The target is dCTP deaminase, with the sequence: MVASTDVLDGIVHEPTQTEGRGVDLTVSEVYEITGPGRVDFGGGELEAAELSPHESGKRNADDDYEWWTLDAGQYLLEYNESIAAEAATVTLQTRDELLARGAFHPTLRLTTLDRVPLSVGGAGLTLKENARVSTVVDIER

The starting binder is a nanobody, numbered sequentially along its chain and not by an antibody scheme: DVQLQESGGGLVQAGGSLRLSCAASGSLLSMDSVGWWRQAPGKEREFVARIDDDGSEYLADSVKGRFTISIDSAENTLALQMNRLKPEDTAVYYCFAFRGRFYWGQGTQVTVSS

Predicted starting complex, target first:
């Protein structure tokens, strides 16, 4: 277990987010890719893809909480948490419960928690607001 | 549904102290966590301090040893005692509570003059 307040900002509930094999991170936004980006060799012709927030909504009219209902496809996750300045490199994996439900992202080594791609399988996926979606499994200072 | 209202901000000289208070319409002790964030002009929001429902306290490295977070259960208020204030602590301070979703206050301005 790694110390979350030394490396990660934005942890909202330490016991829940550390109950598994690492520190679970929570989703703040889900984006659709609505226009292509551009990638080059030299860096001078890079162009960001166009993104649009995927709308969340209540599953039932009486619910207090909102959900993203995601069809199969490619999305970007944005997290509530961030890596503290001058912190370490983290290794980020898809949370096991998300993998078991047909969605994944690559294992990544990151110095910043920018948006992370999410691939959603053919049955789709429903994500609750602030769901735990990724796990920090290793930290190098 | 929880409504939060901060108070206690103001202007203070470097080295001074301020105590922020956050009043809540619902029980703070029923939340998974409660705490404070801050945002200086032109900067991203920055975590300051949090208390989880098991009573554990977490503070950002930049404020450890200077700030103390507490809950007054009788008054149902969250407090942030800020000592040895620095100009770098100048920001709008926001109270938050979390239980499945975030609840935020409106913010209170803290200005630390050199």
């Amino acid at each position: 277990m790694v110390a979350s307040t030394d490396v990660l900002d934005g942890i909202v509930h330490e016991p829940t987010q550390t109950e598994g094999r690492g520190v679970d991170l929570t989703v703040s936004e889900v984006y659709e890719i609505t226009g292509p980006g551009r990638v080059d060799f030299g860096g001078g012709e890079l162009e960001a893809a166009e993104l649009s927030p995927h709308e969340s909504g209540k599953r039932n009219a009486d619910d207090d909480y909102e959900w993203w209902t995601l069809d199969a496809g490619q999305y970007l996750l944005e997290y509530n948490e961030s890596i503290a300045a001058e912190a370490a490199t983290v290794t980020l994996q898809t949370r096991d419960e998300l993998l078991a439900r047909g969605a994944f992202h690559p294992t990544l080594r990151l110095t910043t928690l920018d948006r992370v791609p999410l691939s959603v399988g053919g049955a789709g996926l429903t994500l609750k607001e602030n769901a735990r979606v990724s796990t920090v499994v290793d930290i190098e200072r | 549904d929880v409504q939060l209202q901060e108070s206690g901000g103001g202007l203070v000289q470097a080295g001074g102290s301020l105590r922020l208070s956050c009043a809540a319409s619902g029980s703070l002790l029923s939340m998974d966590s409660v705490g404070w964030w801050r945002q200086a002009p032109g900067k991203e929001r920055e975590f300051v301090a949090r208390i989880d429902d098991d009573g554990s306290e977490y503070l950002a490295d930049s404020v450890k040893g200077r700030f103390t977070i507490s809950i007054d259960s009788a008054e149902n208020t969250l407090a942030l005692q800020m000592n040895r204030l620095k100009p770098e602590d100048t920001a709008v301070y926001y109270c938050f509570a979390f239980r499945g979703r975030f609840y935020w206050g409106q913010g209170t301005q803290v200005t630390v003059s050199s």

All structures and effects on binding described here are computed predictions, and none has been measured.

The first round mutates binder tyrosine 58 to asparagine in CDR2, and the variant scores above the starting design. Tyr58 lies against target Thr5 and Glu14, whereas Asn58 makes no lasting contact. Elsewhere, the backbone of binder Asp32 gains a hydrogen bond to target His13, so removing the ring may let the loops settle differently. This variant becomes the template, the best design so far, on which further mutations are made.

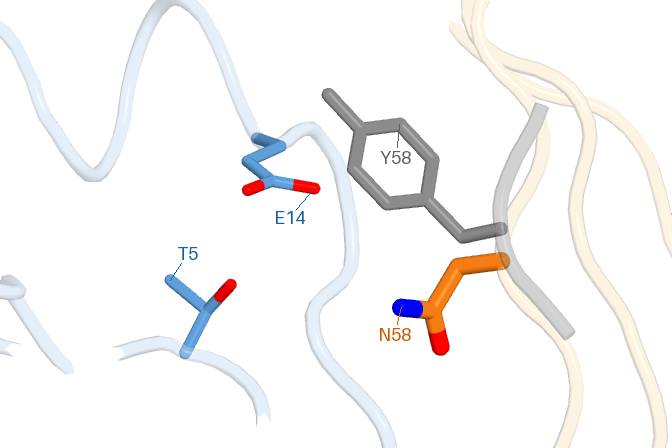
Binder tyrosine 58 to asparagine, with the old side chain in gray, the new one in orange, and target Thr5 and Glu14 in blue. Throughout, dashed lines are the polar contacts of just the one model drawn; the text goes by what most predictions agree on, which may be fewer bonds.

The second round combines aspartate 32 to glutamate and serine 33 to threonine in the binder's CDR1 with arginine 99 to serine in CDR3. It scores far below the template. The original residues form hydrogen bonds with target His13, Val12 and Tyr65, respectively. The variant cannot be placed reliably on the target, and no single mutation can be blamed.

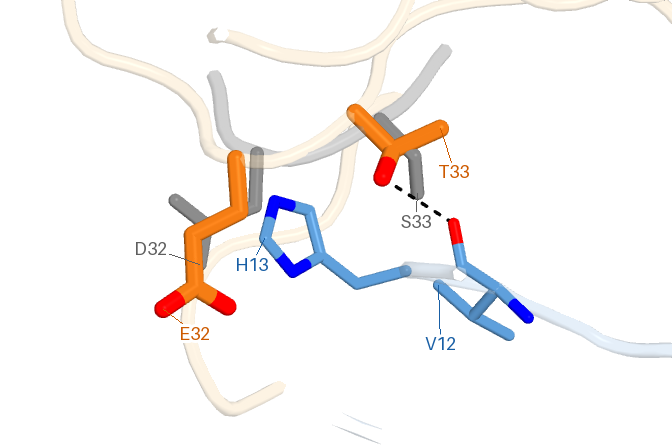
Binder aspartate 32 to glutamate and serine 33 to threonine, beside target Val12 and His13.

Mutating binder arginine 50 to isoleucine, in CDR2, gives a design that scores far below the template. Arg50 rests against target Ile11, donates a hydrogen bond to its backbone and forms a salt bridge with target Glu14. A hydrocarbon side chain can supply neither polar interaction, which probably explains why no dependable binding mode emerges.

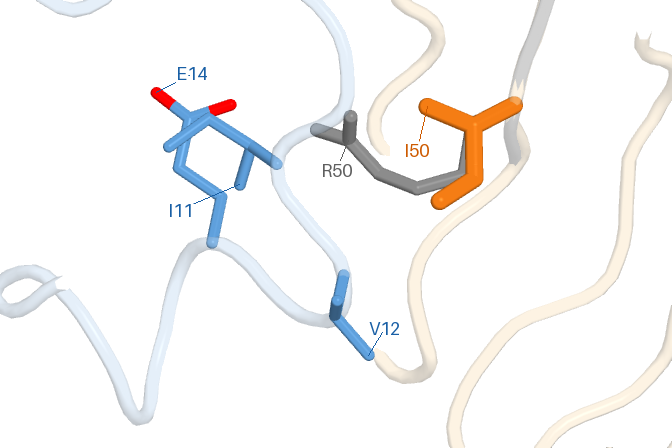
Binder arginine 50 to isoleucine, overlaid on the template's pose near target Ile11, Val12 and Glu14.

With aspartate 54 to isoleucine, also in CDR2, the binder scores below the template. Asp54 only grazes target Pro15, while Ile54 packs against it. However, binder Asp52 loses its packing with target His13 and Pro15, and binder Asp32 its backbone hydrogen bond to His13. The new hydrophobic contact seems to cost more than it returns.

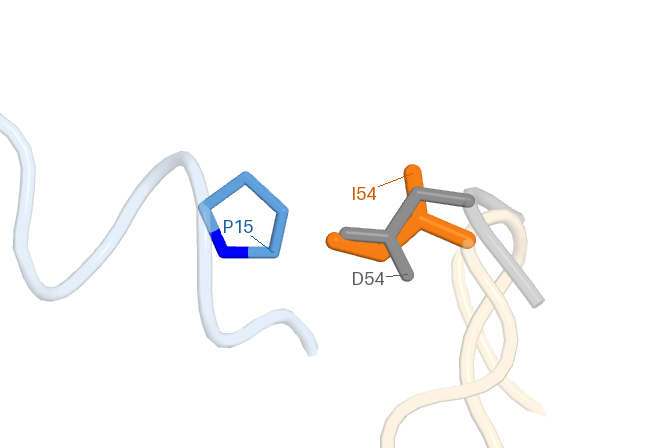
Binder aspartate 54 to isoleucine, next to target Pro15.

The fifth round changes binder arginine 101 to leucine in CDR3 and scores far below the template. Arg101 lies against target Asp64, Tyr65 and Glu129, with a hydrogen bond to the Asp64 backbone and a salt bridge to Glu129. The leucine variant has no well-defined placement, suggesting that nonpolar bulk is insufficient at this acidic site.

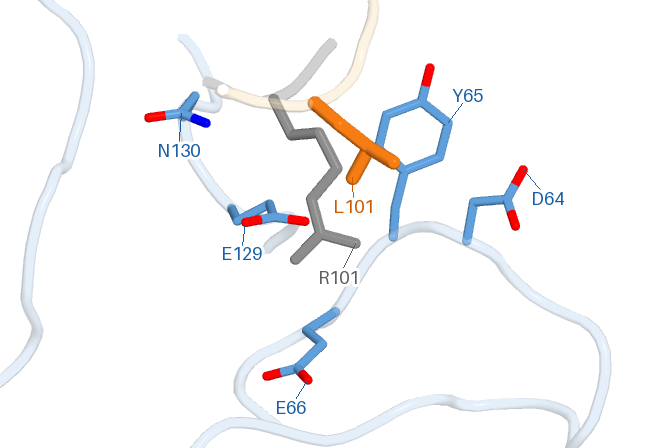
Binder arginine 101 to leucine, overlaid on the template's pose near target Asp64, Tyr65 and Glu129.

Aspartate 53 to glutamate in the binder's CDR2, paired with arginine 101 to lysine, scores far below the template. Asp53 touches and hydrogen-bonds to target His13, while Arg101 links target Asp64 and Glu129. Both charges are preserved, yet no convincing complex is predicted. Side-chain length or shape therefore appears to matter at one or both positions.

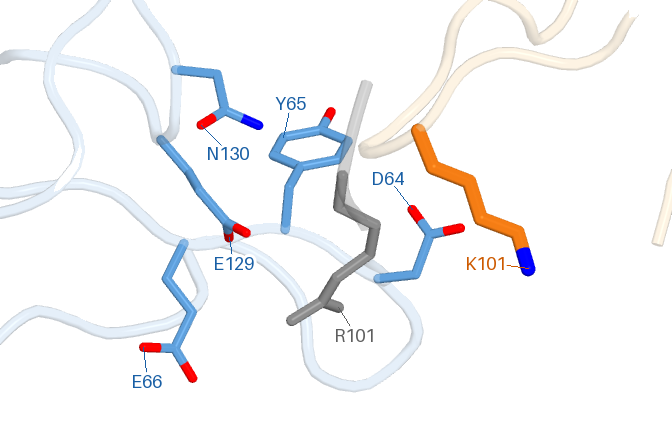
Binder arginine 101 to lysine, among target Asp64, Tyr65 and Glu129.

The seventh round makes the CDR3 mutations arginine 99 to threonine and arginine 101 to asparagine, and this binder scores far below the template. Its position on the target is uncertain. Arg99 bonds to target Tyr65 through its backbone, which threonine could in principle preserve. The short, neutral Asn101 may fail to span target Asp64 and Glu129, although the mutations are not tested separately.

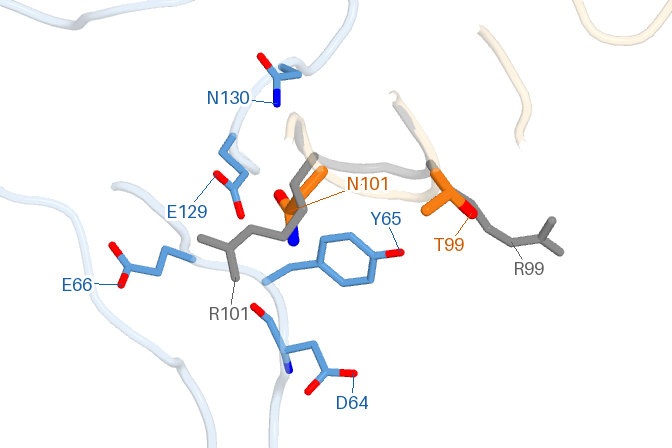
Binder arginine 99 to threonine and arginine 101 to asparagine, overlaid on the template's pose near target Asp64, Tyr65 and Glu129.

When binder aspartate 32 to leucine accompanies arginine 101 to histidine, the design scores above the template. Leu32 retains the packing and backbone hydrogen bond with target His13. His101 keeps arginine's packing and its bond to the target Asp64 backbone, with a hydrogen bond replacing the salt bridge to target Glu129. Binder Tyr103 now packs against and hydrogen-bonds to Asp64, which the backbone of binder Asp1 also reaches. The compact, polar ring may let these neighbours approach, but neither mutation can be credited alone. Both enter the template.

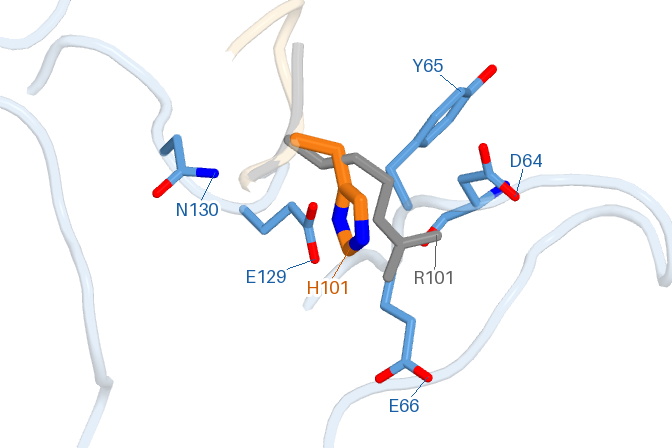
Binder arginine 101 to histidine, among target Asp64, Tyr65 and Glu129.

The ninth round mutates arginine 50 to lysine and aspartate 54 to tyrosine in the binder's CDR2, and scores below the new template. Lys50 shifts its packing and hydrogen bond from target Ile11 to Val12 and lacks the salt bridge to Glu14. Tyr54 lies against target Pro15, and binder Asp1 and Ser33 gain packing with target Asp64 and Val12, respectively. Binder Asp52, however, loses its hold on the target's Glu14 backbone and Pro15, and the losses apparently outweigh the gains.

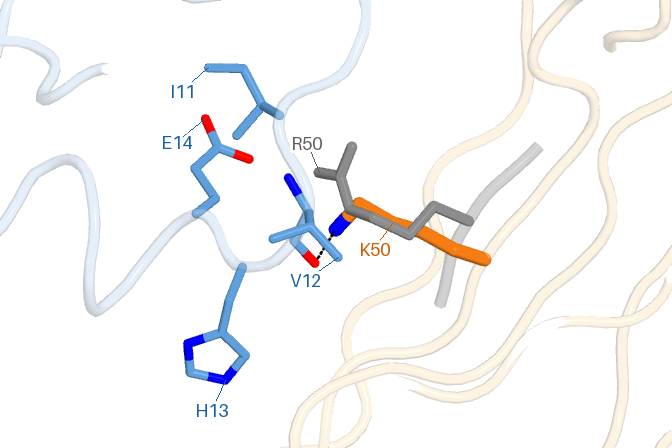
Binder arginine 50 to lysine, beside target Ile11, Val12, His13 and Glu14.

On its own, binder arginine 50 to lysine also scores below the template. The salt bridge to target Glu14 survives this time, but the lysine again moves from target Ile11 to Val12, and binder Asp52 loses the same contacts. Those changes thus arise without Tyr54, and retaining the charge pair does not appear to compensate for them.

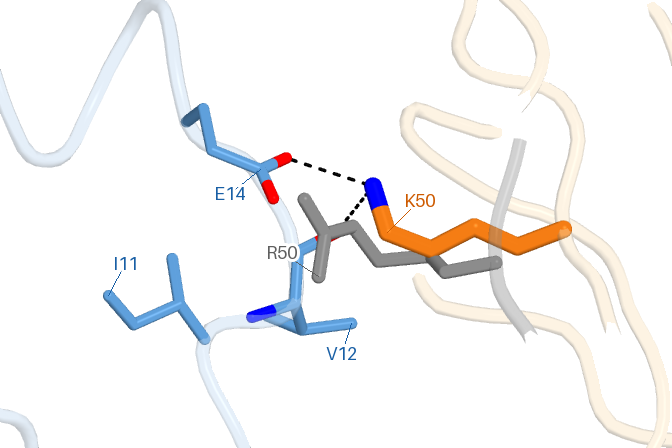
Binder arginine 50 to lysine, beside target Ile11, Val12 and Glu14.

A binder carrying arginine 50 to leucine and, in CDR3, tyrosine 103 to lysine scores far below the template. No reliable complex is obtained. Leucine cannot reproduce arginine's polar contacts with target Ile11 and Glu14, echoing the isoleucine result. Removing the ring and hydroxyl of Tyr103 from target Asp64 may add to the cost, despite lysine's complementary charge.

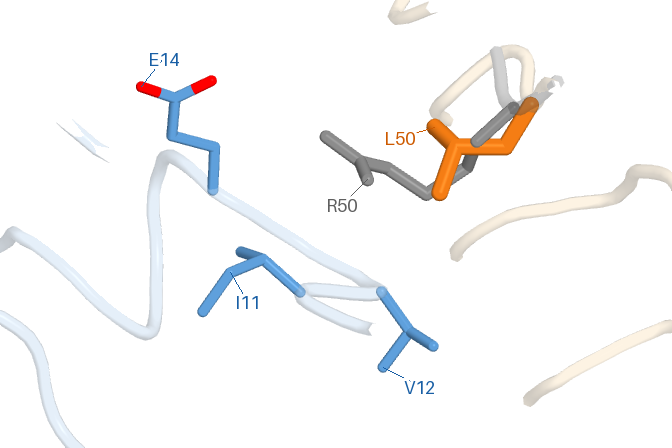
Binder arginine 50 to leucine, beside target Ile11, Val12 and Glu14.

The twelfth round alters consecutive residues of the binder's CDR3: glycine 100 to isoleucine, histidine 101 to asparagine and phenylalanine 102 to threonine. The result scores far below the template, with its placement unresolved. In the template, the Gly100 backbone bonds to target Asn130, His101 joins target Asp64 and Glu129, and Phe102 covers target Val12 and Asn130. A stiffer backbone, shorter polar reach or lost aromatic surface could each be responsible.

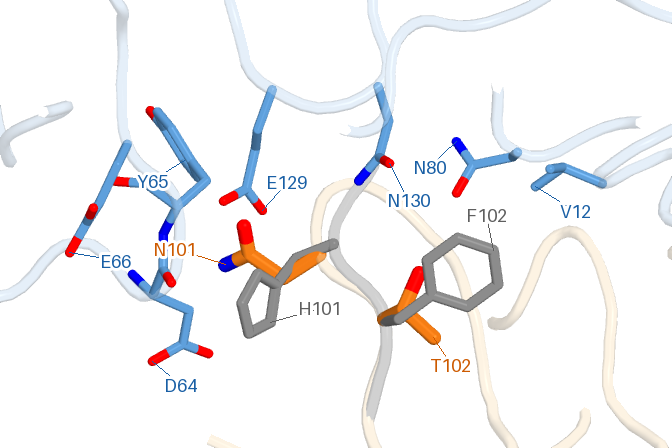
Binder histidine 101 to asparagine and phenylalanine 102 to threonine, overlaid on the template's pose near target Val12, Asp64, Glu129 and Asn130.

Together, aspartate 52 to glutamate in CDR2 and phenylalanine 98 to leucine and glycine 100 to valine in CDR3 leave the binder scoring far below the template. Asp52 bonds to the backbone of target Glu14, while Phe98 lies against target Val12 and Asn130. The variant yields no trustworthy structure. A longer acid might aggravate repulsion from Glu14, leucine offers less surface, and valine might distort the backbone that meets Asn130.

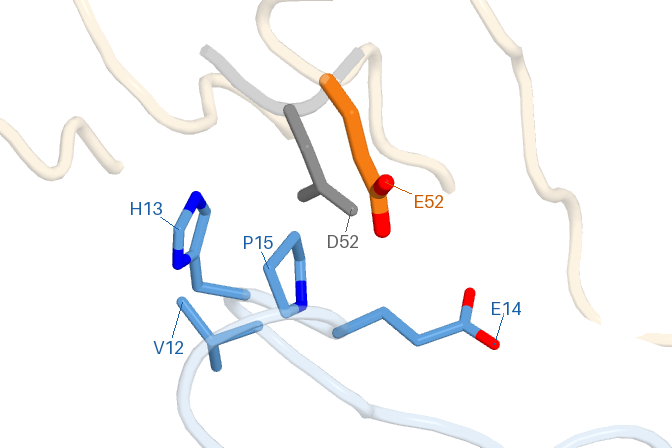
Binder aspartate 52 to glutamate, near target His13, Glu14 and Pro15.

The fourteenth round introduces leucine 32 to glutamate, serine 33 to threonine and histidine 101 to arginine into the binder, which scores far below the template. Glu32 keeps the contacts with target His13, Thr33 adds packing against target Val12, Arg101 restores the salt bridge to target Glu129, and binder Asp54 settles against target Pro15. Binder Asp1 and Tyr103, however, let go of target Asp64. This fits the idea that histidine accommodates those neighbours, though the contacts may not explain so large a drop.

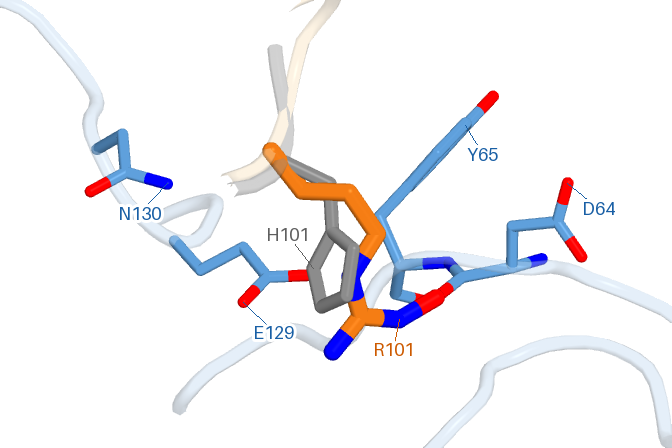
Binder histidine 101 to arginine, among target Asp64, Tyr65 and Glu129.

Binder aspartate 52 to tyrosine, combined with histidine 101 to asparagine, scores far below the template. The prediction settles on no clear arrangement. Tyrosine may be too large for the space Asp52 occupies against target His13 and Pro15, and asparagine may not replace histidine's packing against target Asp64, Tyr65 and Glu129.

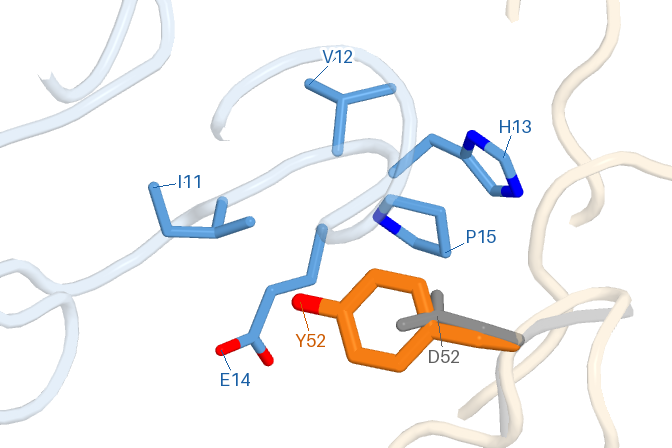
Binder aspartate 52 to tyrosine, overlaid on the template's pose near target His13, Glu14 and Pro15.

The sixteenth round combines serine 33 to threonine, arginine 50 to lysine and aspartate 54 to tyrosine, and the binder scores above the template. Thr33 keeps serine's hydrogen bond to the target Val12 backbone and adds packing, plausibly through its extra methyl group. Lys50 bonds to the target Ile11 backbone and pairs with Glu14, as arginine does, while Tyr54 rests on target Pro15. Binder Leu32 loses its hydrogen bond to target His13, and binder Trp37 and Asp52 lose packing with target Gly10 and His13, respectively. Only Thr33 distinguishes this design from that of the ninth round, so it is decisive in this setting, perhaps by seating the binder so that lysine can reach Ile11. All three mutations are carried forward.

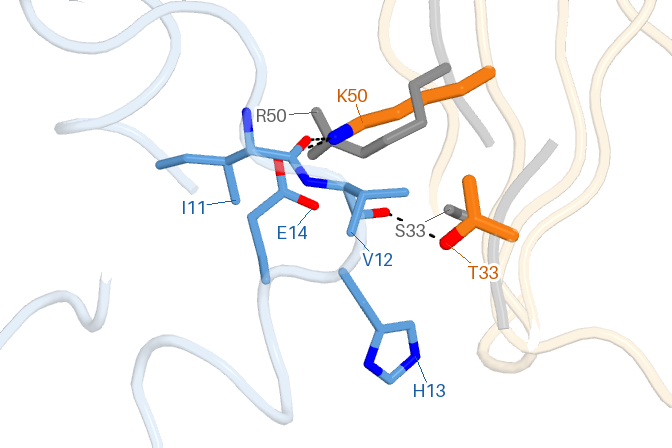
Binder arginine 50 to lysine and serine 33 to threonine, beside target Ile11, Val12, His13 and Glu14.

Mutating binder threonine 33 to alanine, tyrosine 54 to glutamate and histidine 101 to glycine produces a variant that scores far below this template. It has no credible docked position. The mutations remove groups that meet target Val12, Pro15 and the patch around Asp64, so several parts of the interface may suffer at once.

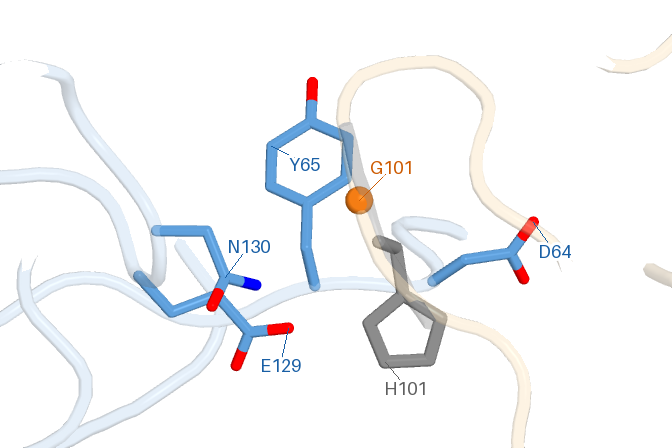
Binder histidine 101 to glycine, among target Asp64, Tyr65 and Glu129.

The best design overall comes from the sixteenth round: DVQLQESGGGLVQAGGSLRLSCAASGSLLSMLTVGWWRQAPGKEREFVAKIDDYGSENLADSVKGRFTISIDSAENTLALQMNRLKPEDTAVYYCFAFRGHFYWGQGTQVTVSS

It differs from the starting nanobody by Leu32, Thr33, Lys50, Tyr54, Asn58 and His101, scores far above it, and has a confidently predicted interface.

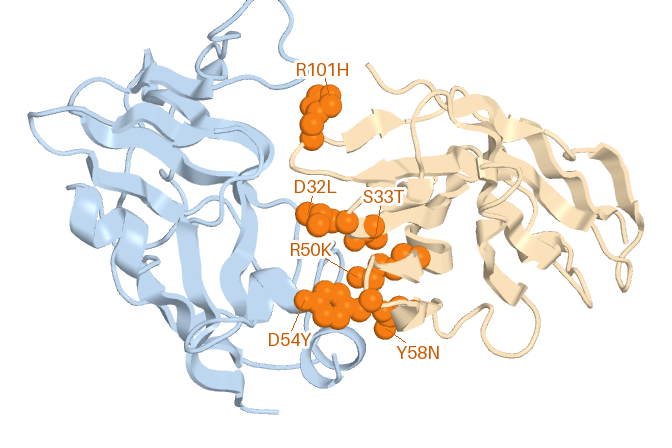
The whole final complex, with the target in pale blue, the binder in pale orange and side chains that differ from the start as orange spheres.

The predictions favor a binder that engages both the target's Ile11 to Pro15 segment and the patch formed by its Asp64, Tyr65, Glu129 and Asn130. Along the segment, binder position 50 calls for a positively charged hydrogen-bond donor: arginine, or lysine when accompanied by Thr33 and Tyr54. Position 33 suits a small hydroxyl-bearing residue against target Val12. The best design also sets Leu32 against target His13 and Tyr54 against target Pro15, keeps short aspartates at 52 and 53, and prefers asparagine to tyrosine at 58.

At the patch, the predictions favor histidine or arginine at binder position 101, where both can pack and donate hydrogen bonds. Around it, the best design retains Gly100 for backbone contact with target Asn130, Phe98 and Phe102 over target Val12 and Asn130, and Tyr103 against target Asp64. The clearest things to avoid are aliphatic residues at binder positions 50 and 101. Glutamate at 32, larger residues at 52, 53 or 100, and loss of the CDR3 aromatics appear unfavorable too, but are tested only in combinations. Neither conserved charge nor added packing is enough to improve predicted binding when it comes at the expense of the surrounding fit.